Small Side Chains, Crowded Charges: A Minibinder on the Helical Face of ArsC1

The target is the arsenate-mycothiol transferase ArsC1 from Mycobacteriales, and the site in question is built mostly from helices. Its middle is lined with alanines, which are nonpolar but offer little to grip, with Leu23, Val56 and Ile131 adding larger greasy surfaces. Around them stand arginines and aspartates, often side by side, so a charge that suits one neighbor may offend the next. A binder here has to fill shallow nonpolar ground and place its charges with care.

The target sequence is: MSTPSVLFVCVKNGGKSQMAAGLMRAAAGDTVTVHSAGIKPGTAVNALSAESLLEVGVDITSETPKPVDPQLVRDVDVVVTLGREAHVDEVPGTTFENWDTDEPSERGIDGIERMRLVRDDIAARVADLAIRLTRQHQEIR

The binder is an 84-residue helical minibinder, whose first two helices face the target. It begins as: SMSKEEKEKIFKILAFIKKYLLHIKKRVKKETKDEKKRKKAKEEIRKLKKALQELKKELNEEEIEKFIAELEEEIEIIEKELLQ

Folding the sequences together gives this model.
């Protein structure tokens, strides 16, 4: 019986993937091993992303963007790409999901309001994945 | 039957869901005019509802089922608000 593991990937690993990782640690950090990475990692966590998560008691301010590690892609149970621009070459034995997350800027919503909507979209998806990973852990036993 | 440790892990996920239902509820009440935001809230709620129903069916644990029923009541309130 192994602890399920997930790698969240976006382009810069400063926003969506960090938010997903922080929310998953809050939901299921005792059950699921959580990682995040970026295809083209930036220099820092997005300030609005960090602010939006602090509003719900999740702290990602000490996180640092990092590149995708090919060994980690092979080692985790699930890789989740967030948005349509983050691509990870699929490997056997790892499950791949894409979350086509909401982009409120396309309808004129910006700033912290945009980030709150992105956060809540990701939170719903994280909750669903946390349940699925927990169910799979129970079924395997 | 589930161990105490396994039940606690499930309750942590359910508590996370409860917290986010409260945030969605506040958002829906605050933004009653924006049809696109309401449609997104409906999608979020539908995903949570489906996940909870699947979990309830698989676990067959009375304490967990009672907590899920509580969350389903909150979801119903939000759904009714979204229809207005």
């Amino acid at each position: 019986m192994s602890t399920p593991s997930v790698l969240f990937v976006c382009v810069k690993n400063g926003g969506k993937s960090q938010m997903a990782a922080g929310l998953m640690r809050a939901a299921a950090g005792d059950t699921v091993t959580v990682h995040s990475a970026g295809i083209k990692p930036g220099t820092a966590v997005n300030a609005l992303s960090a602010e939006s998560l602090l509003e719900v008691g999740v702290d990602i301010t000490s996180e640092t963007p990092k590149p995708v590690d090919p060994q980690l892609v092979r080692d985790v149970d699930v890789v989740v790409t967030l948005g349509r621009e983050a691509h990870v070459d699929e490997v056997p034995g790892t499950t791949f999901e894409n979350w086509d997350t909401d982009e409120p800027s396309e309808r004129g919503i910006d700033g912290i309001e945009r980030m709150r909507l992105v956060r809540d979209d990701i939170a719903a998806r994280v909750a669903d994945l946390a349940i699925r990973l927990t169910r799979q852990h129970q079924e395997i036993r | 039957s589930m161990s105490k440790e396994e039940k606690e892990k499930i309750f942590k996920i359910l508590a996370f869901i409860k917290k986010y239902l409260l945030h969605i509820k506040k958002r829906v009440k605050k933004e009653t005019k924006d049809e696109k935001k309401r449609k997104k809230a409906k999608e979020e709620i539908r995903k949570l509802k489906k996940a909870l129903q699947e979990l309830k069916k698989e676990l067959n644990e009375e304490e967990i089922e009672k907590f899920i029923a509580e969350l389903e009541e909150e979801i119903e309130i939000i759904e009714k608000e979204l229809l207005q």

Structures and outcomes alike are computed: they are what a structure prediction model leads one to expect, and real binding may differ. Each design is compared with the reference, the best design so far.

The opening design carries Leu48→Phe and Leu59→Val. In the reference, Leu48 on the second helix only grazes the target's Ala124 and Ala127, and Leu59, in a loop, has no lasting contact. The predicted affinity of this variant, set against the reference, comes out behind, so the reference stands. Phe48 now rests on both alanines, but binder Glu54 loses its salt bridge with the target's Arg135. That lost charge pairing may outweigh the added aromatic contact, though the two mutations cannot be separated.

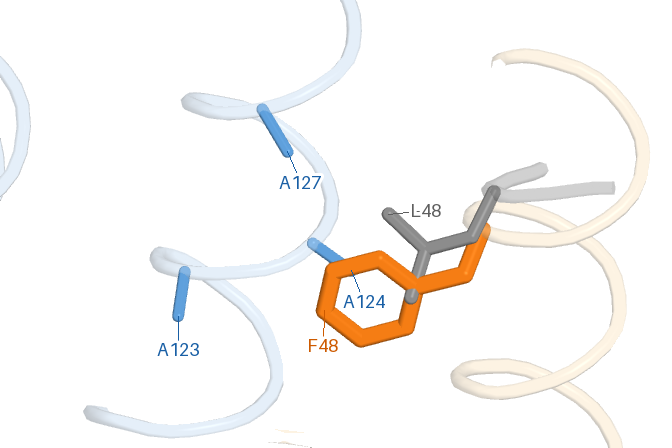
Leu48→Phe beside the target's Ala123, Ala124 and Ala127, with the old side chain gray, the new one orange and the target's residues blue. Throughout, dashed lines are the polar contacts of just the one model drawn; the text follows the consensus of the predictions, so the two can differ.

The next design combines Lys12→Arg and Glu44→Pro. Lys12, on the first helix, lies against the target's Ala27 and forms a salt bridge with Asp30; Glu44, on the second, touches Asp120 and Ala124 with Asp121's like charge nearby. Taken together, the two mutations appear binding-neutral in the model, and the reference is kept. Arg12 gives up Asp30 but its side chain hydrogen-bonds to the backbone of Ala28, while Pro44 rests on Asp121. Gains and losses plausibly cancel.

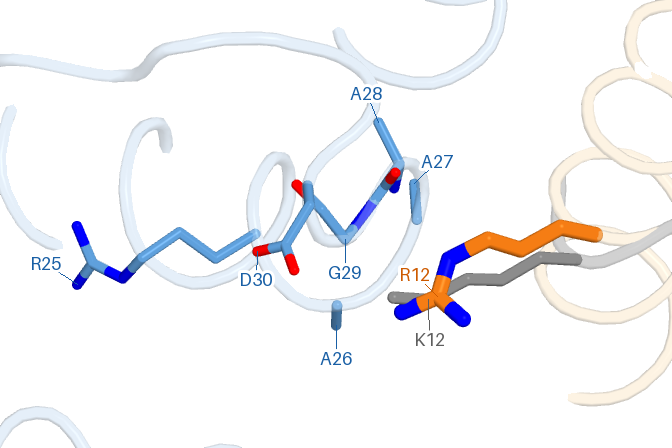
Lys12→Arg near the target's Arg25, Ala26, Ala27, Ala28, Gly29 and Asp30.

Four mutations come together here: Phe16→Tyr, Lys37→Arg, Glu54→Ser and Leu55→Met. Phe16 fills a nonpolar pocket formed by the target's Leu23, Ala26, Ala27, Ala123, Val126 and Ala127. Lys37 and Glu54 form salt bridges with Glu113 and Arg135, and Leu55 lies on Ile131. The set is predicted to weaken binding to the target greatly, and the reference is unchanged. Tyr16 keeps only Ala27 and Ala127, adding a side-chain hydrogen bond to the backbone of Ala123. Arg37 moves to Leu117, Ser54 hardly reaches Arg135, and Met55 still covers Ile131. Lost charge pairs and a polar hydroxyl in a greasy pocket may both contribute.

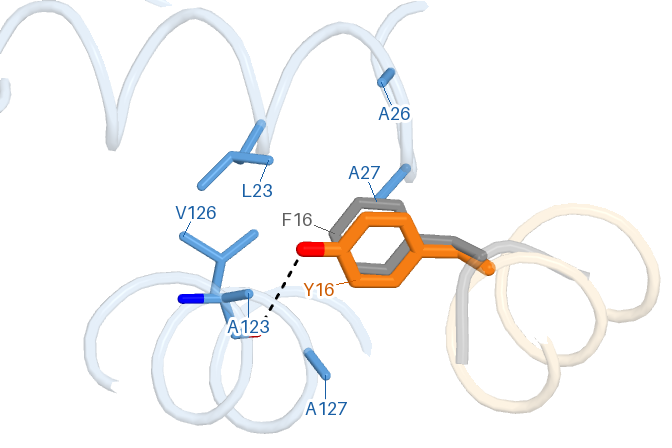
Phe16→Tyr among the target's Leu23, Ala26, Ala27, Ala123, Val126 and Ala127.

Another design makes Arg27→Ile, Ala51→Leu, Leu52→Ala and Leu55→Ala. Arg27, on the first helix, packs against the target's Leu117 and pairs with Asp120. On the second helix, Leu55 covers Ile131, while Ala51 and Leu52 lie at its edge, Ala51 also near Asp128. A note on this quadruple mutant would read: probably a much worse binder. The reference remains. The model finds no dependable placement for it, so new contacts cannot be read. Losing the charge at 27 and the bulk at 55 is a plausible but unproven cause.

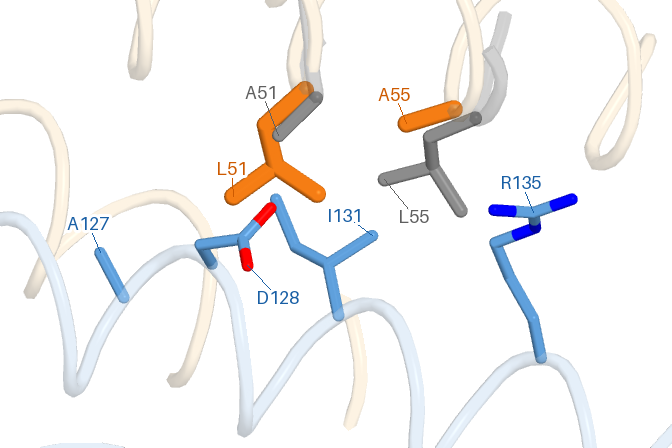
Ala51→Leu and Leu55→Ala, laid onto the earlier design's pose, near the target's Ala127, Asp128, Ile131 and Arg135.

Arg27→Gln is now paired with Leu48→Phe. The starting contacts are as before: Arg27 with the target's Leu117 and Asp120, Leu48 lightly against Ala124 and Ala127. Under this variant, interaction with the target is expected to be strongly disfavored, and the reference holds. Phe48 packs on both alanines, yet Gln27 makes no steady contact. Gln carries no charge to pair with Asp120, which may explain much of the loss.

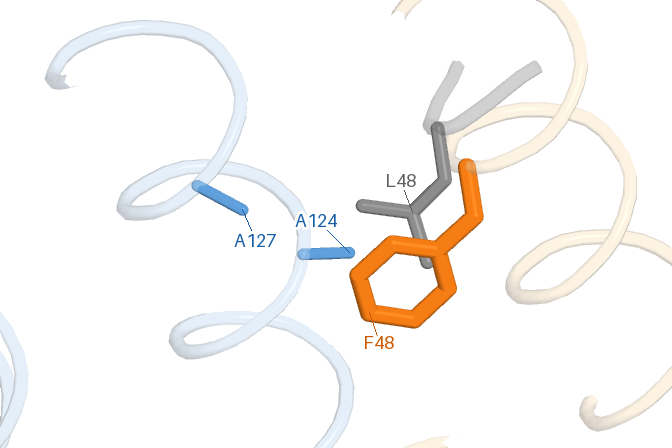
Leu48→Phe facing the target's Ala124 and Ala127.

The following design changes four positions: Lys12→Trp, Lys19→Met, Arg27→Lys and Glu44→Lys. Lys12 and Arg27 pair with the target's Asp30 and Asp120. Lys19 packs on Val56 and its side chain hydrogen-bonds to that residue's backbone; Glu44 lies on Asp120 and Ala124. The short version for this set: likely much worse binding, with the reference retained. No trustworthy placement emerges, so the contacts cannot say which mutation matters. Trp12 does remove the charge that met Asp30.

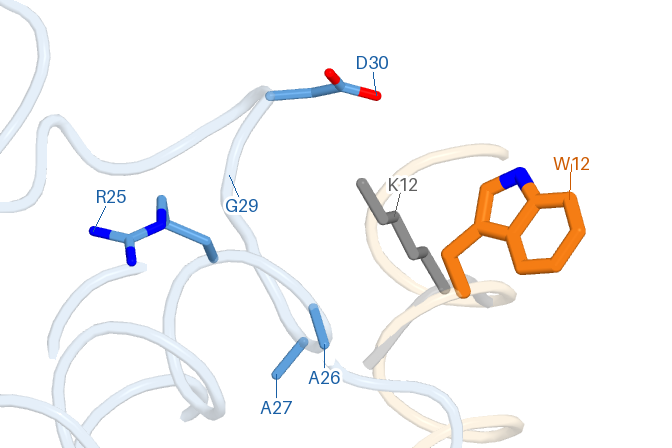
Lys12→Trp, laid onto the earlier design's pose, near the target's Arg25, Ala26, Ala27, Gly29 and Asp30.

Lys4→Glu accompanies Glu44→Pro in this design. Lys4, near the start of the first helix, touches nothing on the target; Glu44 lies on Asp120 and Ala124, close to the like charge of Asp121. The predicted affinity of the pair, set against the reference, comes out even, and the reference is not replaced. Glu4 is equally idle, and Pro44 rests on Asp120 and Asp121. Removing a negative charge from beside two aspartates may offset contacts lost elsewhere, including Glu54's salt bridge with Arg135.

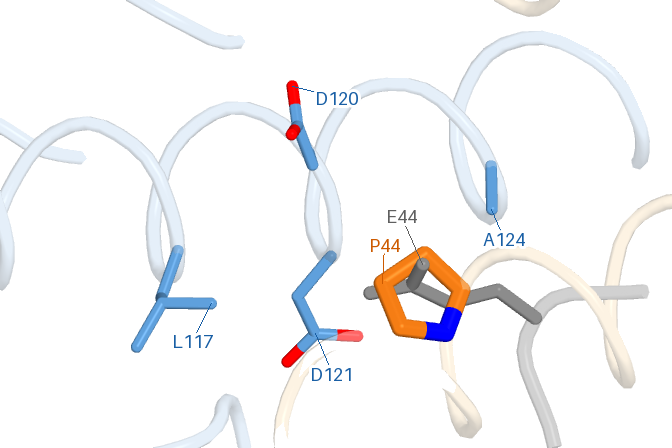
Glu44→Pro near the target's Leu117, Asp120, Asp121 and Ala124.

Mostly nonpolar positions change next: Ile13→Leu, Tyr20→Leu, Leu52→His and Leu55→Ile. Ile13 packs on the target's Ala28, Ala130 and Thr134; Tyr20 on Leu23, Val56 and Ala123; Leu55 on Ile131, which Leu52 just reaches. Taken together, these mutations appear to disfavor binding strongly in the model, and the reference stays in place. The binder has no reliable predicted position, and the contacts do not explain why.

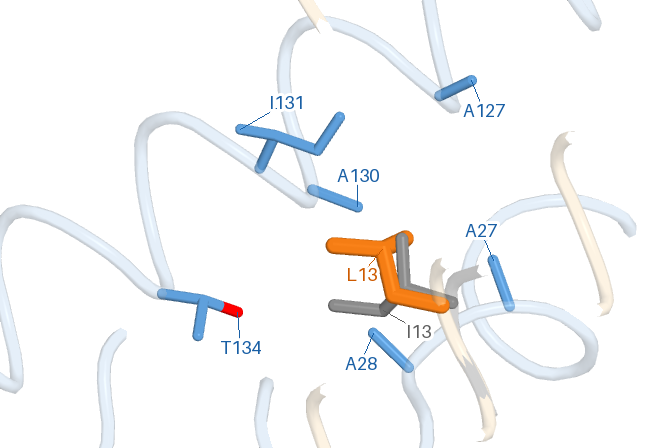
Ile13→Leu, laid onto the earlier design's pose, near the target's Ala27, Ala28, Ala127, Ala130, Ile131 and Thr134.

Two first-helix positions are altered at once by Ile13→Thr and Phe16→Gln. Ile13 contacts the target's Ala28, Ala130 and Thr134, and Phe16 occupies the pocket around Leu23, Ala26, Ala27 and Ala123. The pair is predicted to weaken binding to the target severely; the reference is untouched. Again no placement can be trusted. Both replacements are more polar than the residues they displace, a likely handicap against so nonpolar a surface.

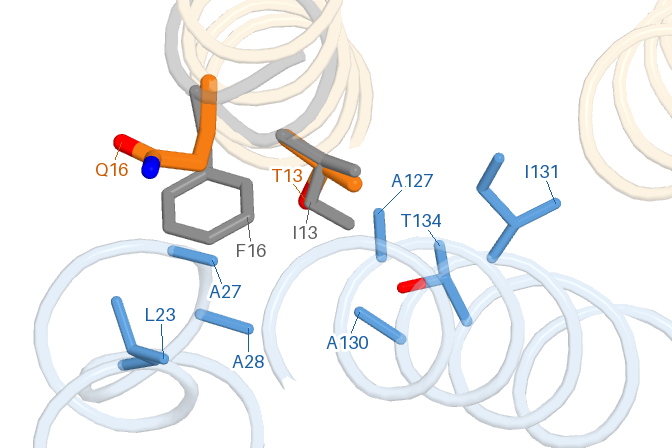
Phe16→Gln and Ile13→Thr near the target's Leu23, Ala27, Ala28, Ala127, Ala130, Ile131 and Thr134.

A further design joins Arg27→Tyr with Lys36→Asp. Arg27 touches the target's Leu117 and pairs with Asp120, while Lys36, on the second helix, packs on Arg107. The annotation for this pair: probably a worse binder, by prediction, and the reference persists. Tyr27 packs on Arg116 and Leu117 but has no charge for Asp120, and Asp36 makes no steady contact. The missing salt bridge is a reasonable suspect, although Lys40 also loses its own with Asp102.

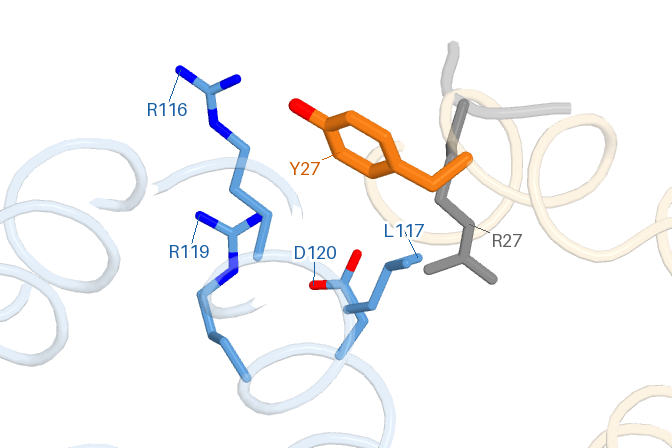
Arg27→Tyr near the target's Arg116, Leu117, Arg119 and Asp120.

Lys12→Arg returns, this time with Lys40→Ala. Lys12 pairs with the target's Asp30 and lies on Ala27; Lys40, on the second helix, packs on Asp102 and forms a salt bridge with it. Under this variant, interaction with the target is expected to be strongly favored, and it becomes the new reference. Arg12's side chain hydrogen-bonds to the backbone of Arg25 and Ala26 and packs on Ala27, Ala28 and Gly29. Ala40 barely meets Asp102 and Arg107. Arg12's wider contacts may help, but the size of the gain is not fully explained, and the two mutations share the credit.

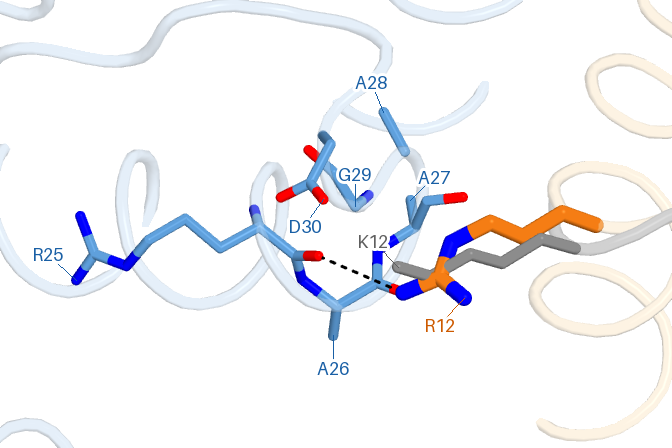
Lys12→Arg near the target's Arg25, Ala26, Ala27, Ala28, Gly29 and Asp30.

On this new reference come Phe16→Tyr, Arg27→Gln, Lys36→Arg and Glu58→Pro. Phe16 packs on the target's Leu23, Ala26, Ala27 and Ala127; Arg27 pairs with Asp120; Lys36 lies on Arg107; Glu58, late in the second helix, forms a salt bridge with Arg135. The short version for the four: likely much worse binding, and the reference is not displaced. Tyr16 keeps its neighbors and its side chain bonds to the backbone of Ala123, while Arg36 gains contact with Arg107 and Ile109. Gln27 loses steady contact and Pro58 only skims Arg135. Two missing salt bridges may outweigh the local gains.

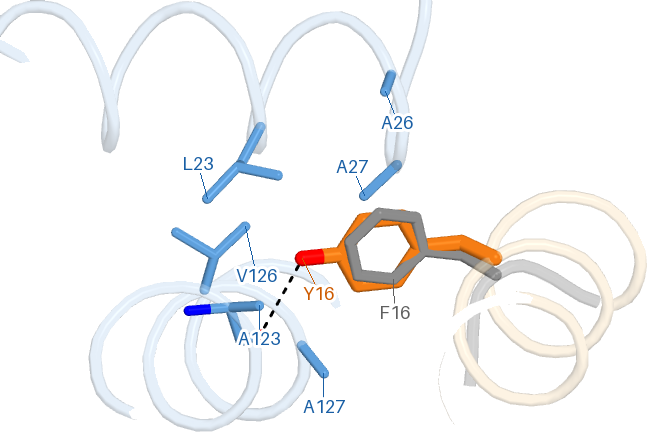
Phe16→Tyr among the target's Leu23, Ala26, Ala27, Ala123, Val126 and Ala127.

Arg12→Leu and Glu58→Asp form the next pair. Arg12 holds the backbone of the target's Arg25 and Ala26 and packs on Ala27, Ala28 and Gly29; Glu58 pairs with Arg135, with Glu139's like charge close by. The predicted affinity of this variant, set against the reference, comes out even, so nothing is carried forward. Leu12 still packs on Ala27 and Ala28, and Asp58, one carbon shorter, makes no steady contact. Nonpolar packing at 12 may make up for the lost hydrogen bonds.

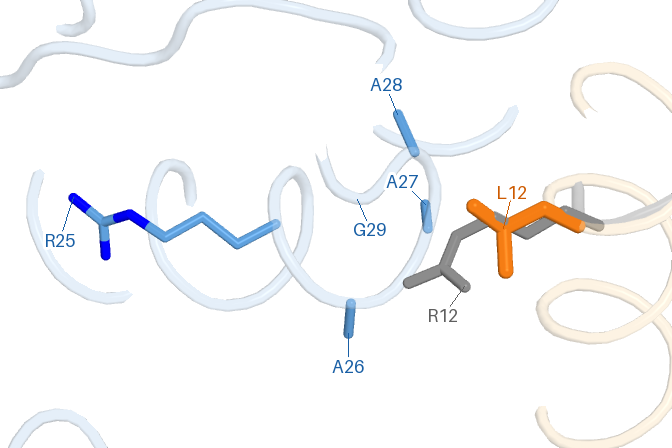
Arg12→Leu near the target's Arg25, Ala26, Ala27, Ala28 and Gly29.

Four mutations follow: Tyr20→Met, Lys47→Phe, Leu48→Phe and Glu73→Lys. Tyr20's side chain bonds to the backbone of the target's Asp120 and packs on Ala123 and Ala124. Lys47 sits on Arg125, a like charge; Leu48 packs on Ala124; Glu73, on the third helix, touches nothing. Taken together, the mutations appear to favor binding in the model, and this design becomes the reference. The binder shifts on the target. Met20 reaches Val56 and Arg119, Phe47 packs on Asp102, Leu117, Asp120 and Asp121, and Phe48 on Asp120, Ala123 and Ala124; Lys73 remains idle. Broader nonpolar contact and relief from Arg125 are plausible reasons, shared by the set.

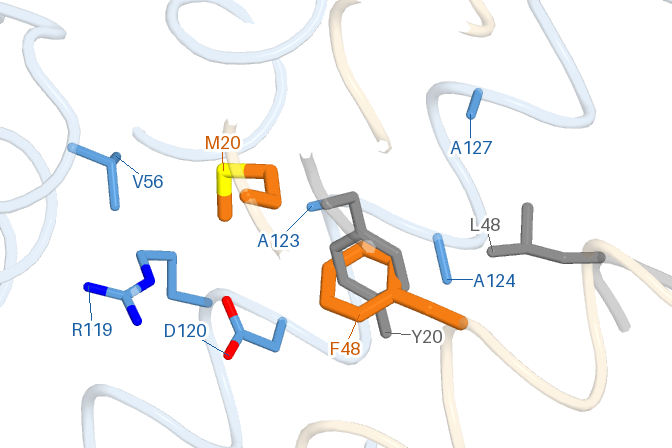
Tyr20→Met and Leu48→Phe near the target's Val56, Arg119, Asp120, Ala123, Ala124 and Ala127.

Glu44→Pro is tried in the shifted pose, with Glu74→Ile. Glu44 now forms a salt bridge with the target's Arg119 and packs on Arg116, Leu117 and Asp120; Glu74 lies away from the target. The pair is predicted to weaken binding to the target, leaving the reference in force. Pro44 keeps Asp120 and adds Asp121, but cannot pair with Arg119, and Glu31 loses its salt bridge with Arg116. Ile74 makes no contact. Lost charge pairing is the likely reason.

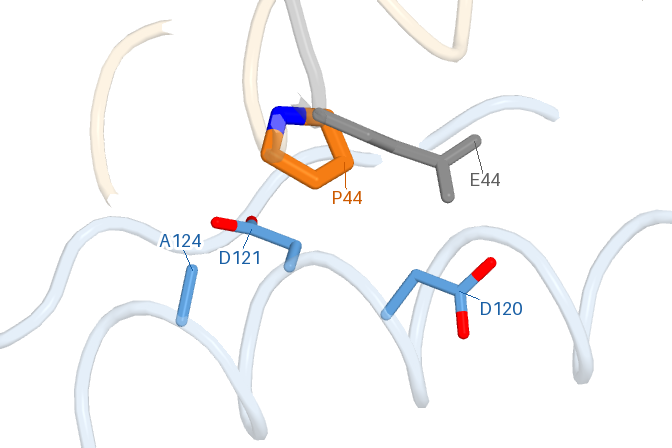
Glu44→Pro, with the old binder laid onto the new pose, near the target's Asp120, Asp121 and Ala124.

Phe47→Lys is combined with the same Glu74→Ile. Phe47 packs on the target's Asp102, Leu117, Asp120 and Asp121, and Glu74 is out of reach. The annotation here: probably a neutral change, as modelled, with the reference maintained. Lys47 forms a salt bridge with Asp121 and packs on Ala124 and Arg125, whose like charge is close. A new charge pair may compensate for the lost aromatic surface.

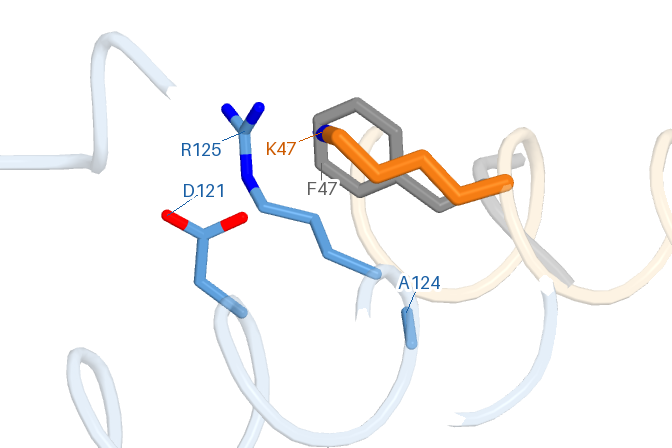
Phe47→Lys, with the old binder laid onto the new pose, near the target's Asp121, Ala124 and Arg125.

A broader set contains Ile10→Met, Ala40→Lys, Phe47→Lys and Phe48→Leu. Ile10 brushes the target's Ile131, Thr134 and Arg135, and Ala40 brushes Leu117. Phe47 covers Asp102, Leu117, Asp120 and Asp121; Phe48 covers Asp120, Ala123 and Ala124. Under this variant, interaction with the target is expected to be strongly disfavored, and the reference survives. Met10 packs on Thr134, Lys40 on Asp102 and Arg107, and Lys47 on Ala124 and Arg125, without the salt bridge to Asp121. Leu48 keeps only Ala124. The reduced nonpolar contact at 47 and 48 may contribute, but no single mutation can be blamed.

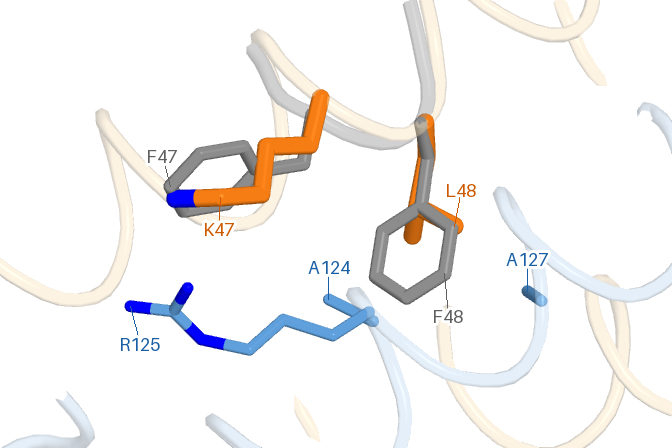
Phe47→Lys and Phe48→Leu, with the old binder laid onto the new pose, near the target's Ala124, Arg125 and Ala127.

Phe16→Ser is paired with Leu59→Met. Phe16 packs on the target's Leu23, Ala26, Ala27 and Ala123, and Leu59, in its loop, now packs on Ile131 and Arg135. The short version for this pair: likely much worse binding, so the reference is final. The model cannot place the binder with confidence. Serine is small and polar and cannot fill the space of an aromatic ring, which probably matters, though Met59 changes alongside it.

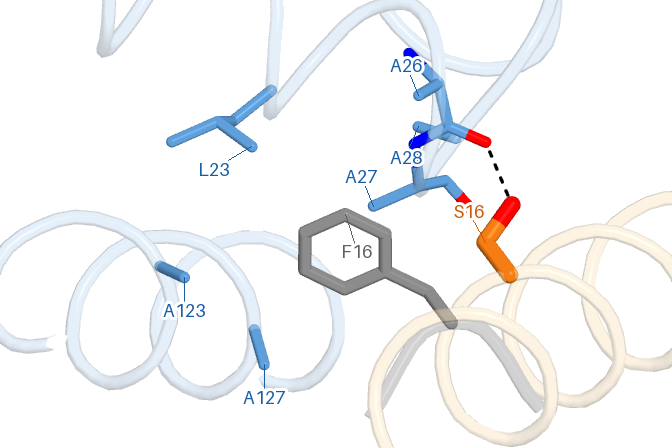
Phe16→Ser near the target's Leu23, Ala26, Ala27, Ala28, Ala123 and Ala127.

The best design overall is therefore the one carrying Lys12→Arg, Lys40→Ala, Tyr20→Met, Lys47→Phe, Leu48→Phe and Glu73→Lys, predicted to bind far better than the starting point. Its sequence is: SMSKEEKEKIFRILAFIKKMLLHIKKRVKKETKDEKKRKAAKEEIRFFKKALQELKKELNEEEIEKFIAELEKEIEIIEKELLQ

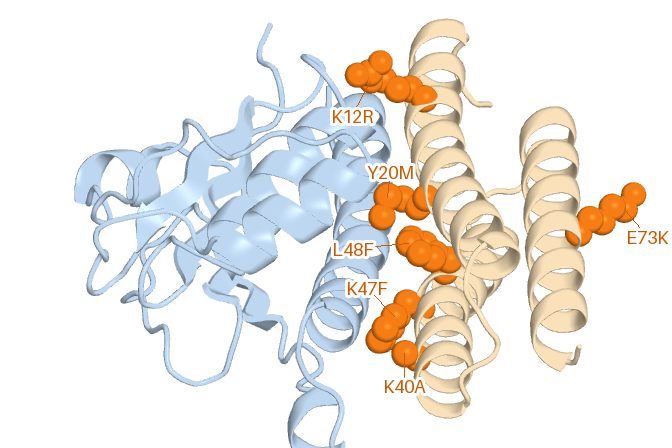
The whole final complex, with the target pale blue, the binder pale orange and the side chains that differ from the start shown as orange spheres.

What the predictions favor is a greasy first helix framed by well-placed charges. Position 16 wants phenylalanine against the target's Leu23, Ala26, Ala27 and Ala123; every design with Tyr, Gln or Ser there falls far behind, though always with other changes. Ile13 and Leu55 serve the nonpolar surface around Ala130 and Ile131, and no design altering either does well. Met20 suits Val56 and Arg119 in the final pose.

Position 27 favors arginine: Ile, Gln, Lys and Tyr all appear in weaker designs. Its early partner is Asp120, but in the final pose it lies near Arg116 and Arg119, so its value there is not explained by charge. Position 44 depends on the pose: proline is tolerated at first, but glutamate is preferred once it can pair with Arg119. Position 12 accepts Arg or Leu, and 47 accepts Phe or Lys. Phe48 belongs to the best design yet also to two weaker ones, so its worth depends on its surroundings.

The predictions advise against polar residues in the pocket of Phe16, against giving up salt bridges to Arg119 or Asp120 without a replacement, and against changing many contact positions at once. Positions 4, 73 and 74 touch nothing on the target and offer little direct leverage.